The target is an ACT domain-containing protein from Bacillota: MLVKQLSVFMENRPGRLYKLTHALGKEGIDFVTLSIADTKDFGIVRFIARDNERAFEILKNEGFTVGITELIGVEVADKPNALAEVVALMEQENINIEYLYSFVLTNHNTAKILMRVNDTERAVKILEQKGIKLLSEKIL

Starting nanobody binder, numbered sequentially: QLQLVESGGGLVQAGGSLRLSCTASGSIGDAGWFRQGPGKEREFVAYINLYATDKYYADSVKGRFTISRDNAKNTLYLQMNSLKSEDTAVYYCAAIDAANLKVLVWGKGTRVTVSS

Backbone model:
Amino acid sequence: MLVKQLSVFMENRPGRLYKLTHALGKEGIDFVTLSIADTKDFGIVRFIARDNERAFEILKNEGFTVGITELIGVEVADKPNALAEVVALMEQENINIEYLYSFVLTNHNTAKILMRVNDTERAVKILEQKGIKLLSEKIL
Amino acid sequence: QLQLVESGGGLVQAGGSLRLSCTASGSIGDAGWFRQGPGKEREFVAYINLYATDKYYADSVKGRFTISRDNAKNTLYLQMNSLKSEDTAVYYCAAIDAANLKVLVWGKGTRVTVSS
Repeated sequence: MLVKQLSVFMENRPGRLYKLTHALGKEGIDFVTLSIADTKDFGIVRFIARDNERAFEILKNEGFTVGITELIGVEVADKPNALAEVVALMEQENINIEYLYSFVLTNHNTAKILMRVNDTERAVKILEQKGIKLLSEKIL
Repeated sequence: QLQLVESGGGLVQAGGSLRLSCTASGSIGDAGWFRQGPGKEREFVAYINLYATDKYYADSVKGRFTISRDNAKNTLYLQMNSLKSEDTAVYYCAAIDAANLKVLVWGKGTRVTVSS
């Protein structure tokens, strides 16, 4: 089971992030996590919303260029080595982590890690074999 | 060392079509096409992620160009329709870092000339 990330493509102009967040905020959409990558030519706002399907439709109707990327989500103990162990496991298995981002839920003393890898099916199997908890959108 | 080689460029009349190919010597992640017109800086044309689930185009080519990929062949494509004289450029494919969108490897380029 994978986590669906929304990817919103934007030209790098002032006010673009405000337009995005305002469009979703007006409809009561709550962000789980967000990251931004950009160049001088364009950028991608990557995020998870609690209601991804509704967020996708809102943004499409507002004229944004929106895509969906499936990520592997894992939950680990909020301890110093927990992230490093996941990263080491992927490296040991020759799976490239294309990117990741993480956040901590204060009420469970755990960290959630979202990552895109170059071999999703094999990565999921390896993580399950190691007993690592996989996340879905509903569990986030 | 990863190498990218474009092909399919040439001379075409305005309104015509061309398909560019870019063959990589190995696996590539995210990718894109860029171009450099006479006397201009290199500019973004199109982007595609590893899984071909996300595509993005510069406004100047949106609706006319389509980026695609065949990962089994380590090949990227750019279908260019309704070509205009303004599309005359050297076209470069690029391997792109998914995390920061930085170009990791440039192709050698293929020339496209659109005549009126």

All structures and outcomes here are computed predictions, not measurements.

## Step 1

Binder Ala98 touches target Tyr99 and hydrogen-bonds through its backbone to target Arg46; binder Leu101 nestles against target Ala37, Phe42, Gly43 and Ile44. What do Ala98 to Thr and Leu101 to Ile do to predicted affinity?

Prediction: They lower it sharply, leaving no reliable pose. Branching near the backbone may fit poorly. The starting design remains the current lead.

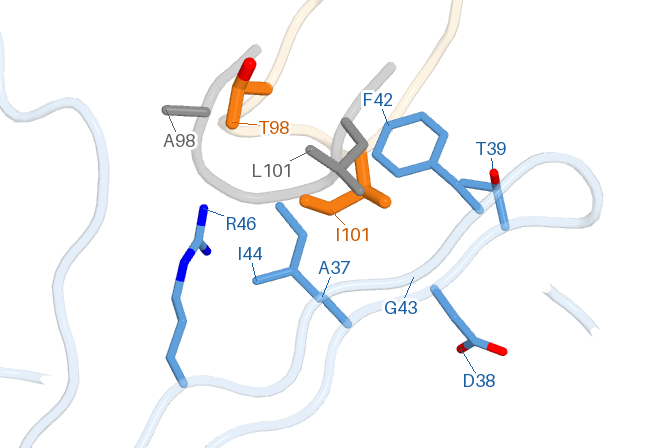
Ala98 to Thr and Leu101 to Ile (old gray, new orange) near target Phe42 and Arg46 (blue). Each close-up shows one of several predicted models, with close polar atoms joined by dashes; the description keeps to bonds found in a majority of the models.

## Step 2

At those same sites, do Ala98 to Gly and Leu101 to Asp make a stronger or weaker predicted binder?

Prediction: Much weaker, with no trustworthy placement. Glycine may loosen the loop, while aspartate brings charge to a nonpolar patch.

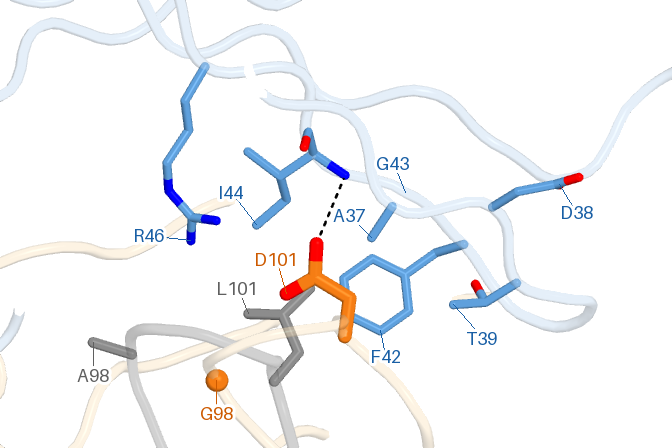
Ala98 to Gly and Leu101 to Asp near target Ile44 and Arg46.

## Step 3

Binder Asp30 salt-bridges target Arg116, and binder Ala99's backbone hydrogen-bonds to target Arg46. Are Asp30 to Trp, Ala99 to Val and Leu101 to Met expected to increase affinity?

Prediction: No; a large decrease is expected, and the complex becomes uncertain. Losing the salt bridge may contribute.

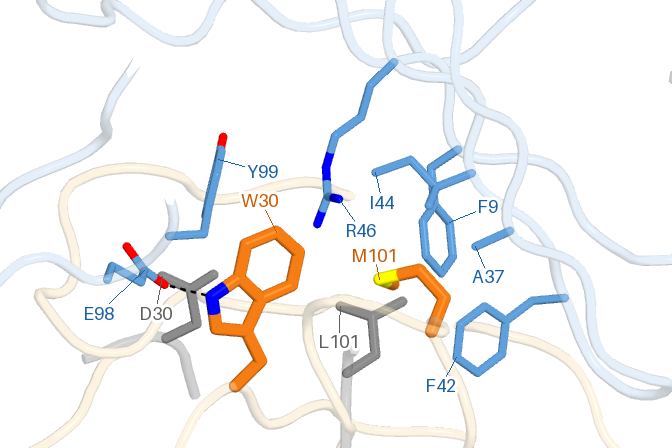
Asp30 to Trp and Leu101 to Met near target Glu98 and Phe42.

## Step 4

Binder Tyr47 rests against target Phe9, Phe42 and Ile44; binder Thr53 grazes target Ile68. What do Tyr47 to Trp and Thr53 to His do to predicted affinity?

Prediction: They lower it greatly, and no clear pose emerges. Tryptophan may crowd this aromatic cluster.

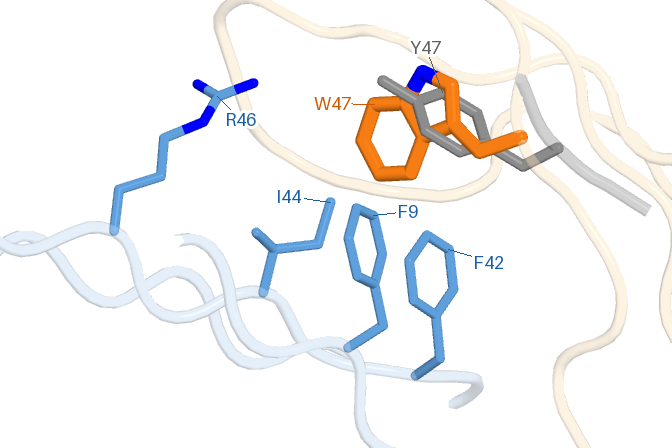
Tyr47 to Trp near target Phe9, Phe42 and Ile44.

## Step 5

Binder Thr53 and Ala98 border target Ile68 and Tyr99, respectively. Do Thr53 to Leu and Ala98 to Ile give stronger or weaker modelled binding?

Prediction: Far weaker, without dependable contacts. Isoleucine may need more room than position 98 offers.

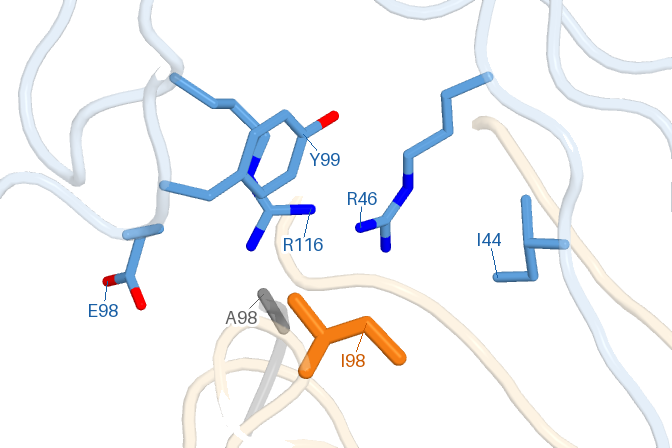
Ala98 to Ile, overlaid on the earlier pose, near target Arg46 and Tyr99.

## Step 6

Binder Asp30, Thr53 and Leu101 meet target Arg116, Ile68 and the Phe42 patch, respectively. Should Asp30 to Tyr, Thr53 to Arg and Leu101 to Phe increase computed affinity?

Prediction: No; a steep decrease is expected, with docking unresolved. Tyrosine cannot form the salt bridge, and phenylalanine may pack badly.

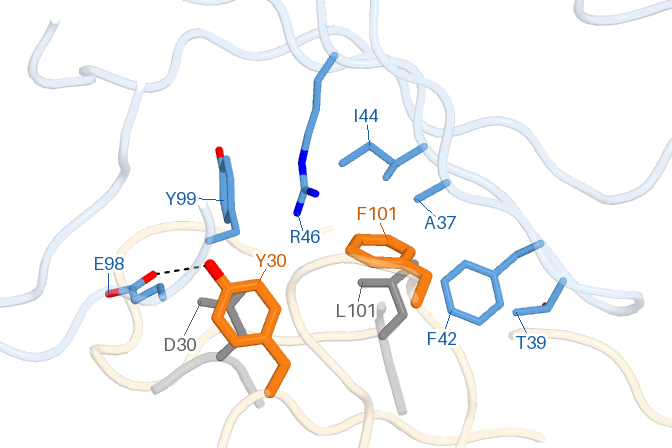
Asp30 to Tyr and Leu101 to Phe near target Glu98 and Phe42.

## Step 7

Binder Tyr47 and Ala98 both lean on target aromatic rings. What do Tyr47 to Leu and Ala98 to Gln do to predicted affinity?

Prediction: They lower it severely, leaving no credible arrangement. Lost ring packing or crowding at 98 could be responsible.

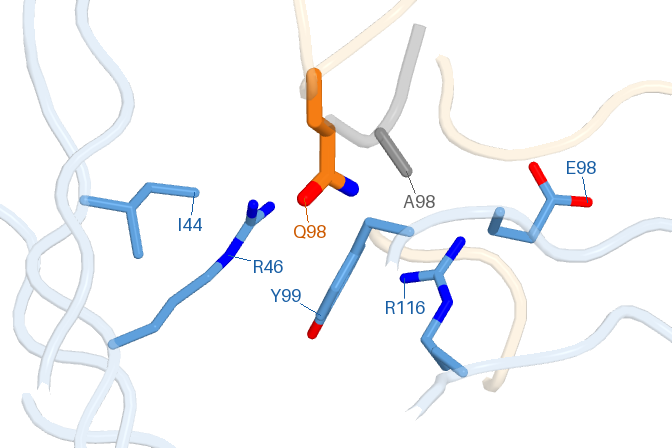
Ala98 to Gln, overlaid on the earlier pose, near target Arg46 and Tyr99.

## Step 8

Binder Tyr56 contacts target Phe9, Thr65 and Phe42, the last shared with binder Leu101. Do Thr53 to Arg, Tyr56 to Leu and Leu101 to Val make a stronger or weaker predicted binder?

Prediction: Much weaker, with no settled pose. Smaller side chains at 56 and 101 may leave gaps.

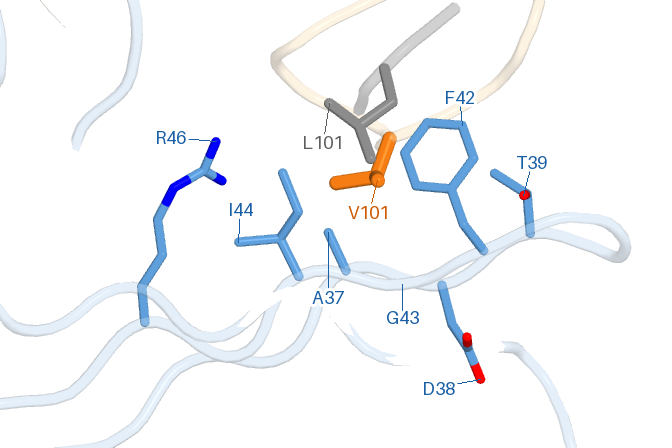
Leu101 to Val near target Ala37, Phe42 and Ile44.

## Step 9

Binder Leu50 lies against target Asn118; binder Asn100 brushes target Ala37, Asp38 and Thr39. Are Leu50 to Ser and Asn100 to His expected to increase affinity?

Prediction: No; a large decrease is expected, and placement is uncertain. Serine may be too short to preserve the packing.

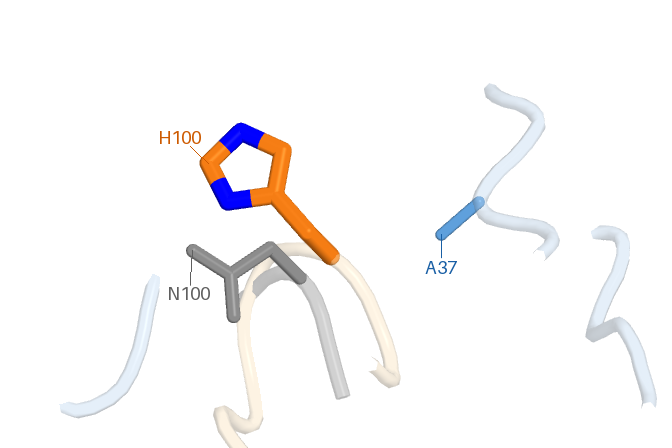
Asn100 to His near target Ala37.

## Step 10

Binder Tyr47 and Tyr56 share target Phe9 and Phe42; binder Asn49 skims target Thr69 and Arg116. What do Tyr47 to Arg, Asn49 to Asp and Tyr56 to Ile do to modelled affinity?

Prediction: They lower it drastically, with no reliable complex. Removing both rings plausibly dismantles the aromatic cluster.

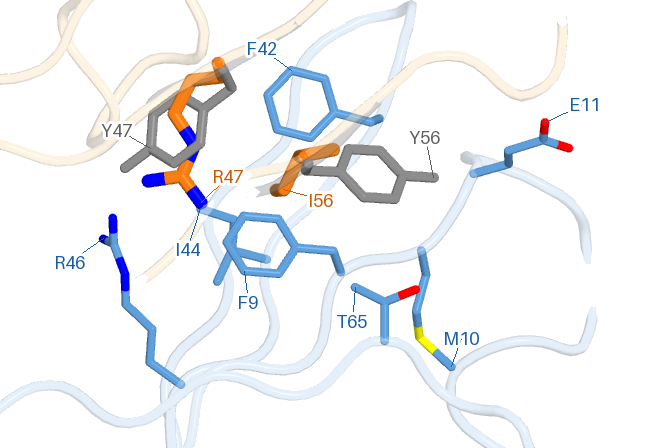
Tyr47 to Arg and Tyr56 to Ile, overlaid on the earlier pose, near target Phe9 and Phe42.

## Step 11

Binder Ala99 meets target Arg46, and binder Leu101 covers the nonpolar patch. Do Ala99 to Trp and Leu101 to Glu give stronger or weaker predicted binding?

Prediction: Far weaker, with contacts unresolved. Added bulk and a buried charge could each dislodge the loop.

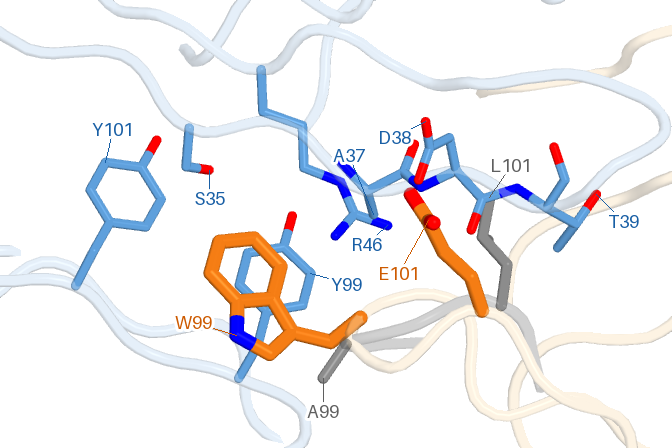
Ala99 to Trp and Leu101 to Glu, overlaid on the earlier pose, near target Ala37 and Arg46.

## Step 12

Binder Tyr56 and Leu101 both touch target Phe42. Are Tyr56 to Leu and Leu101 to Thr expected to increase affinity?

Prediction: No; a large decrease is expected, with no convincing pose, perhaps because nonpolar coverage shrinks. The starting design is still the current lead.

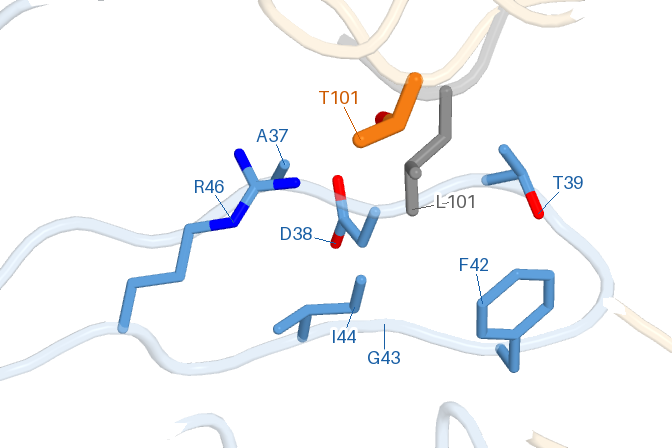
Leu101 to Thr, overlaid on the earlier pose, near target Phe42 and Ile44.

## Step 13

Binder Asp54 touches target Phe9 and Gly67, and hydrogen-bonds to target Thr69 and the Ile68 backbone. What do Asp54 to Leu and Asn100 to His do to predicted affinity?

Prediction: They raise it, and both enter the current lead. Leu54 gives up the hydrogen bonds but extends its packing to target Ser7, which may explain the gain. His100 makes the same glancing contacts as asparagine; its tolerance here points toward Ser50 as the problem in step 9.

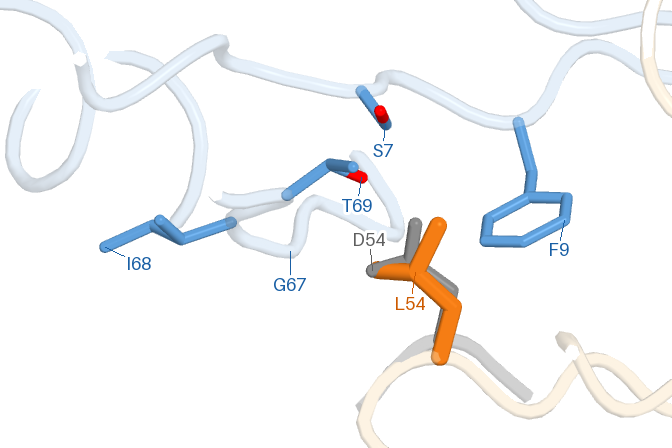
Asp54 to Leu near target Ser7, Phe9 and Gly67.

## Step 14

Binder Asp30, Leu50 and Leu101 meet target Arg116, Asn118 and the nonpolar patch, respectively. Do Asp30 to Pro, Leu50 to Lys and Leu101 to Asp give stronger or weaker predicted binding?

Prediction: Much weaker, without a dependable pose, so the current lead stands. The lost salt bridge and the charge at 101 are plausible causes.

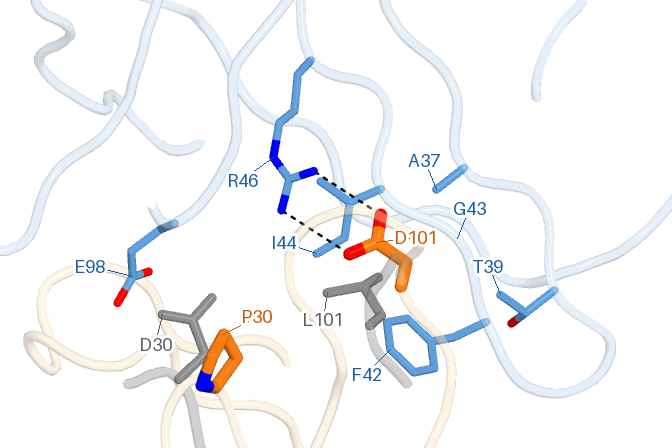
Asp30 to Pro and Leu101 to Asp near target Glu98 and Phe42.

## Step 15

Binder Leu50 contacts target Asn118, binder Leu54 covers target Ser7, Phe9 and Gly67, and binder Lys55 grazes target Phe9. Are Leu50 to Arg, Leu54 to Glu and Lys55 to Ile expected to increase affinity?

Prediction: Yes, an increase is expected, and all three carry forward. Arg50 keeps its contact with target Asn118 and salt-bridges target Glu98, despite the like charge of target Arg116 nearby. Glu54 hydrogen-bonds to target Gln5, Ser7 and Thr69 and salt-bridges target Arg46, while Ile55 makes only light contact.

Binder Asn49 and Thr53 gain hydrogen bonds to target Thr69, though binder Ala99 loses its bond to target Arg46. The richer polar network probably helps, but no single substitution can be credited.

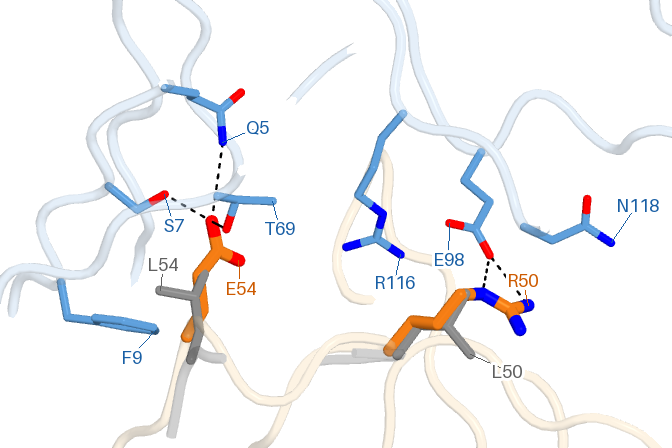
Leu50 to Arg and Leu54 to Glu near target Glu98, Ser7 and Thr69.

## Step 16

Binder Tyr51 rests on target Arg116 and hydrogen-bonds to target Thr120 and the Val117 backbone; binder Tyr56 sits in the aromatic cluster. What do Tyr51 to Val and Tyr56 to Lys do to computed affinity?

Prediction: They lower it sharply, leaving no clear pose, and neither is kept. Valine's side chain cannot hydrogen-bond, and lysine probably replaces ring packing poorly.

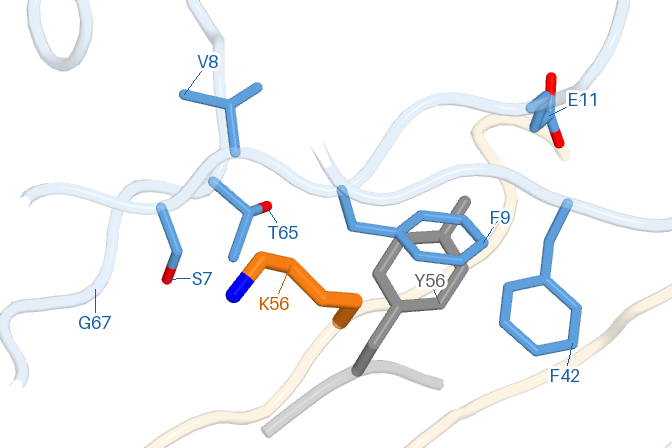
Tyr56 to Lys near target Phe9, Phe42 and Thr65.

## Step 17

Binder His100 brushes target Ala37, Asp38 and Thr39; binder Lys102 has no consistent partner. Do His100 to Asn and Lys102 to His make a stronger or weaker predicted binder than the current lead?

Prediction: Stronger, and both are kept. Asn100 remains peripheral, while His102 settles against target Thr39. That may outweigh binder Leu101 losing contact with the same threonine and binder Glu54 losing its salt bridge, though the contacts alone do not clearly explain the gain.

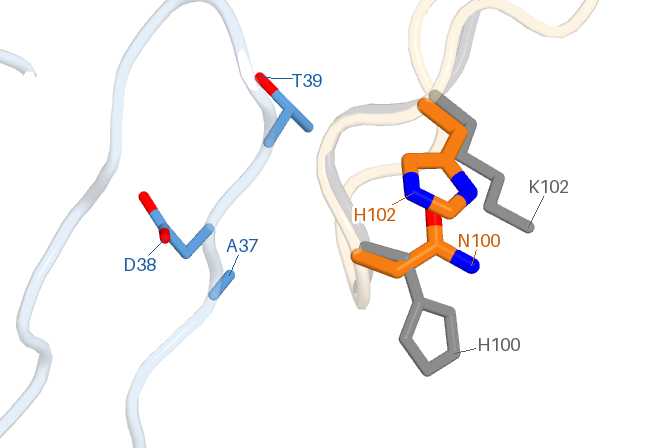
His100 to Asn and Lys102 to His near target Ala37, Asp38 and Thr39.

## What the predictions favor

The best design overall comes from step 17: QLQLVESGGGLVQAGGSLRLSCTASGSIGDAGWFRQGPGKEREFVAYINRYATEIYYADSVKGRFTISRDNAKNTLYLQMNSLKSEDTAVYYCAAIDAANLHVLVWGKGTRVTVSS

It carries Leu50 to Arg, Asp54 to Glu, Lys55 to Ile and Lys102 to His, and is predicted to bind far better than the start, with a confidently modelled interface.

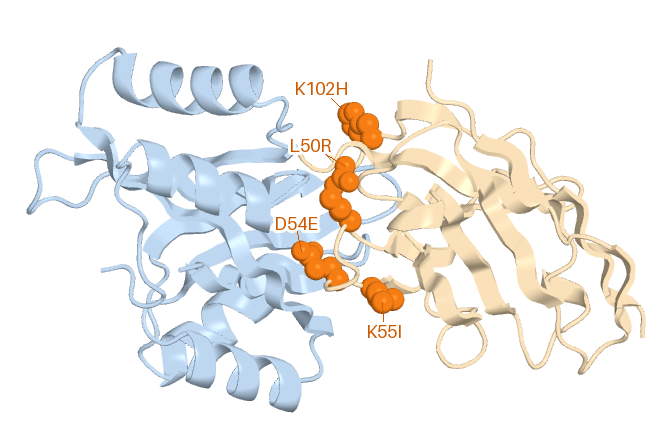
The final complex, target pale blue and binder pale orange, with side chains that differ from the start as orange spheres.

The predictions favor aromatic binder residues (Phe44, Tyr47 and Tyr56) over target Phe9, Phe42 and Ile44, with binder Leu101 alongside and a small binder Ala98 beside target Arg46 and Tyr99.

Around this core, they favor matched polar partners. Binder Asp30 and Arg50 pair with target Arg116 and Glu98, respectively. Binder Tyr51 hydrogen-bonds to target Val117 and Thr120, and binder Asn49, Thr53 and Glu54 converge on target Thr69. The better variants also reach target Ser7 from binder position 54, and the best adds binder His102 against target Thr39.

The predictions disfavor replacing binder Tyr47, Tyr51 or Tyr56, removing the charge at 30, resizing Ala98, or changing the shape or polarity of Leu101. Every variant combines substitutions, so the cost of each alone remains an inference.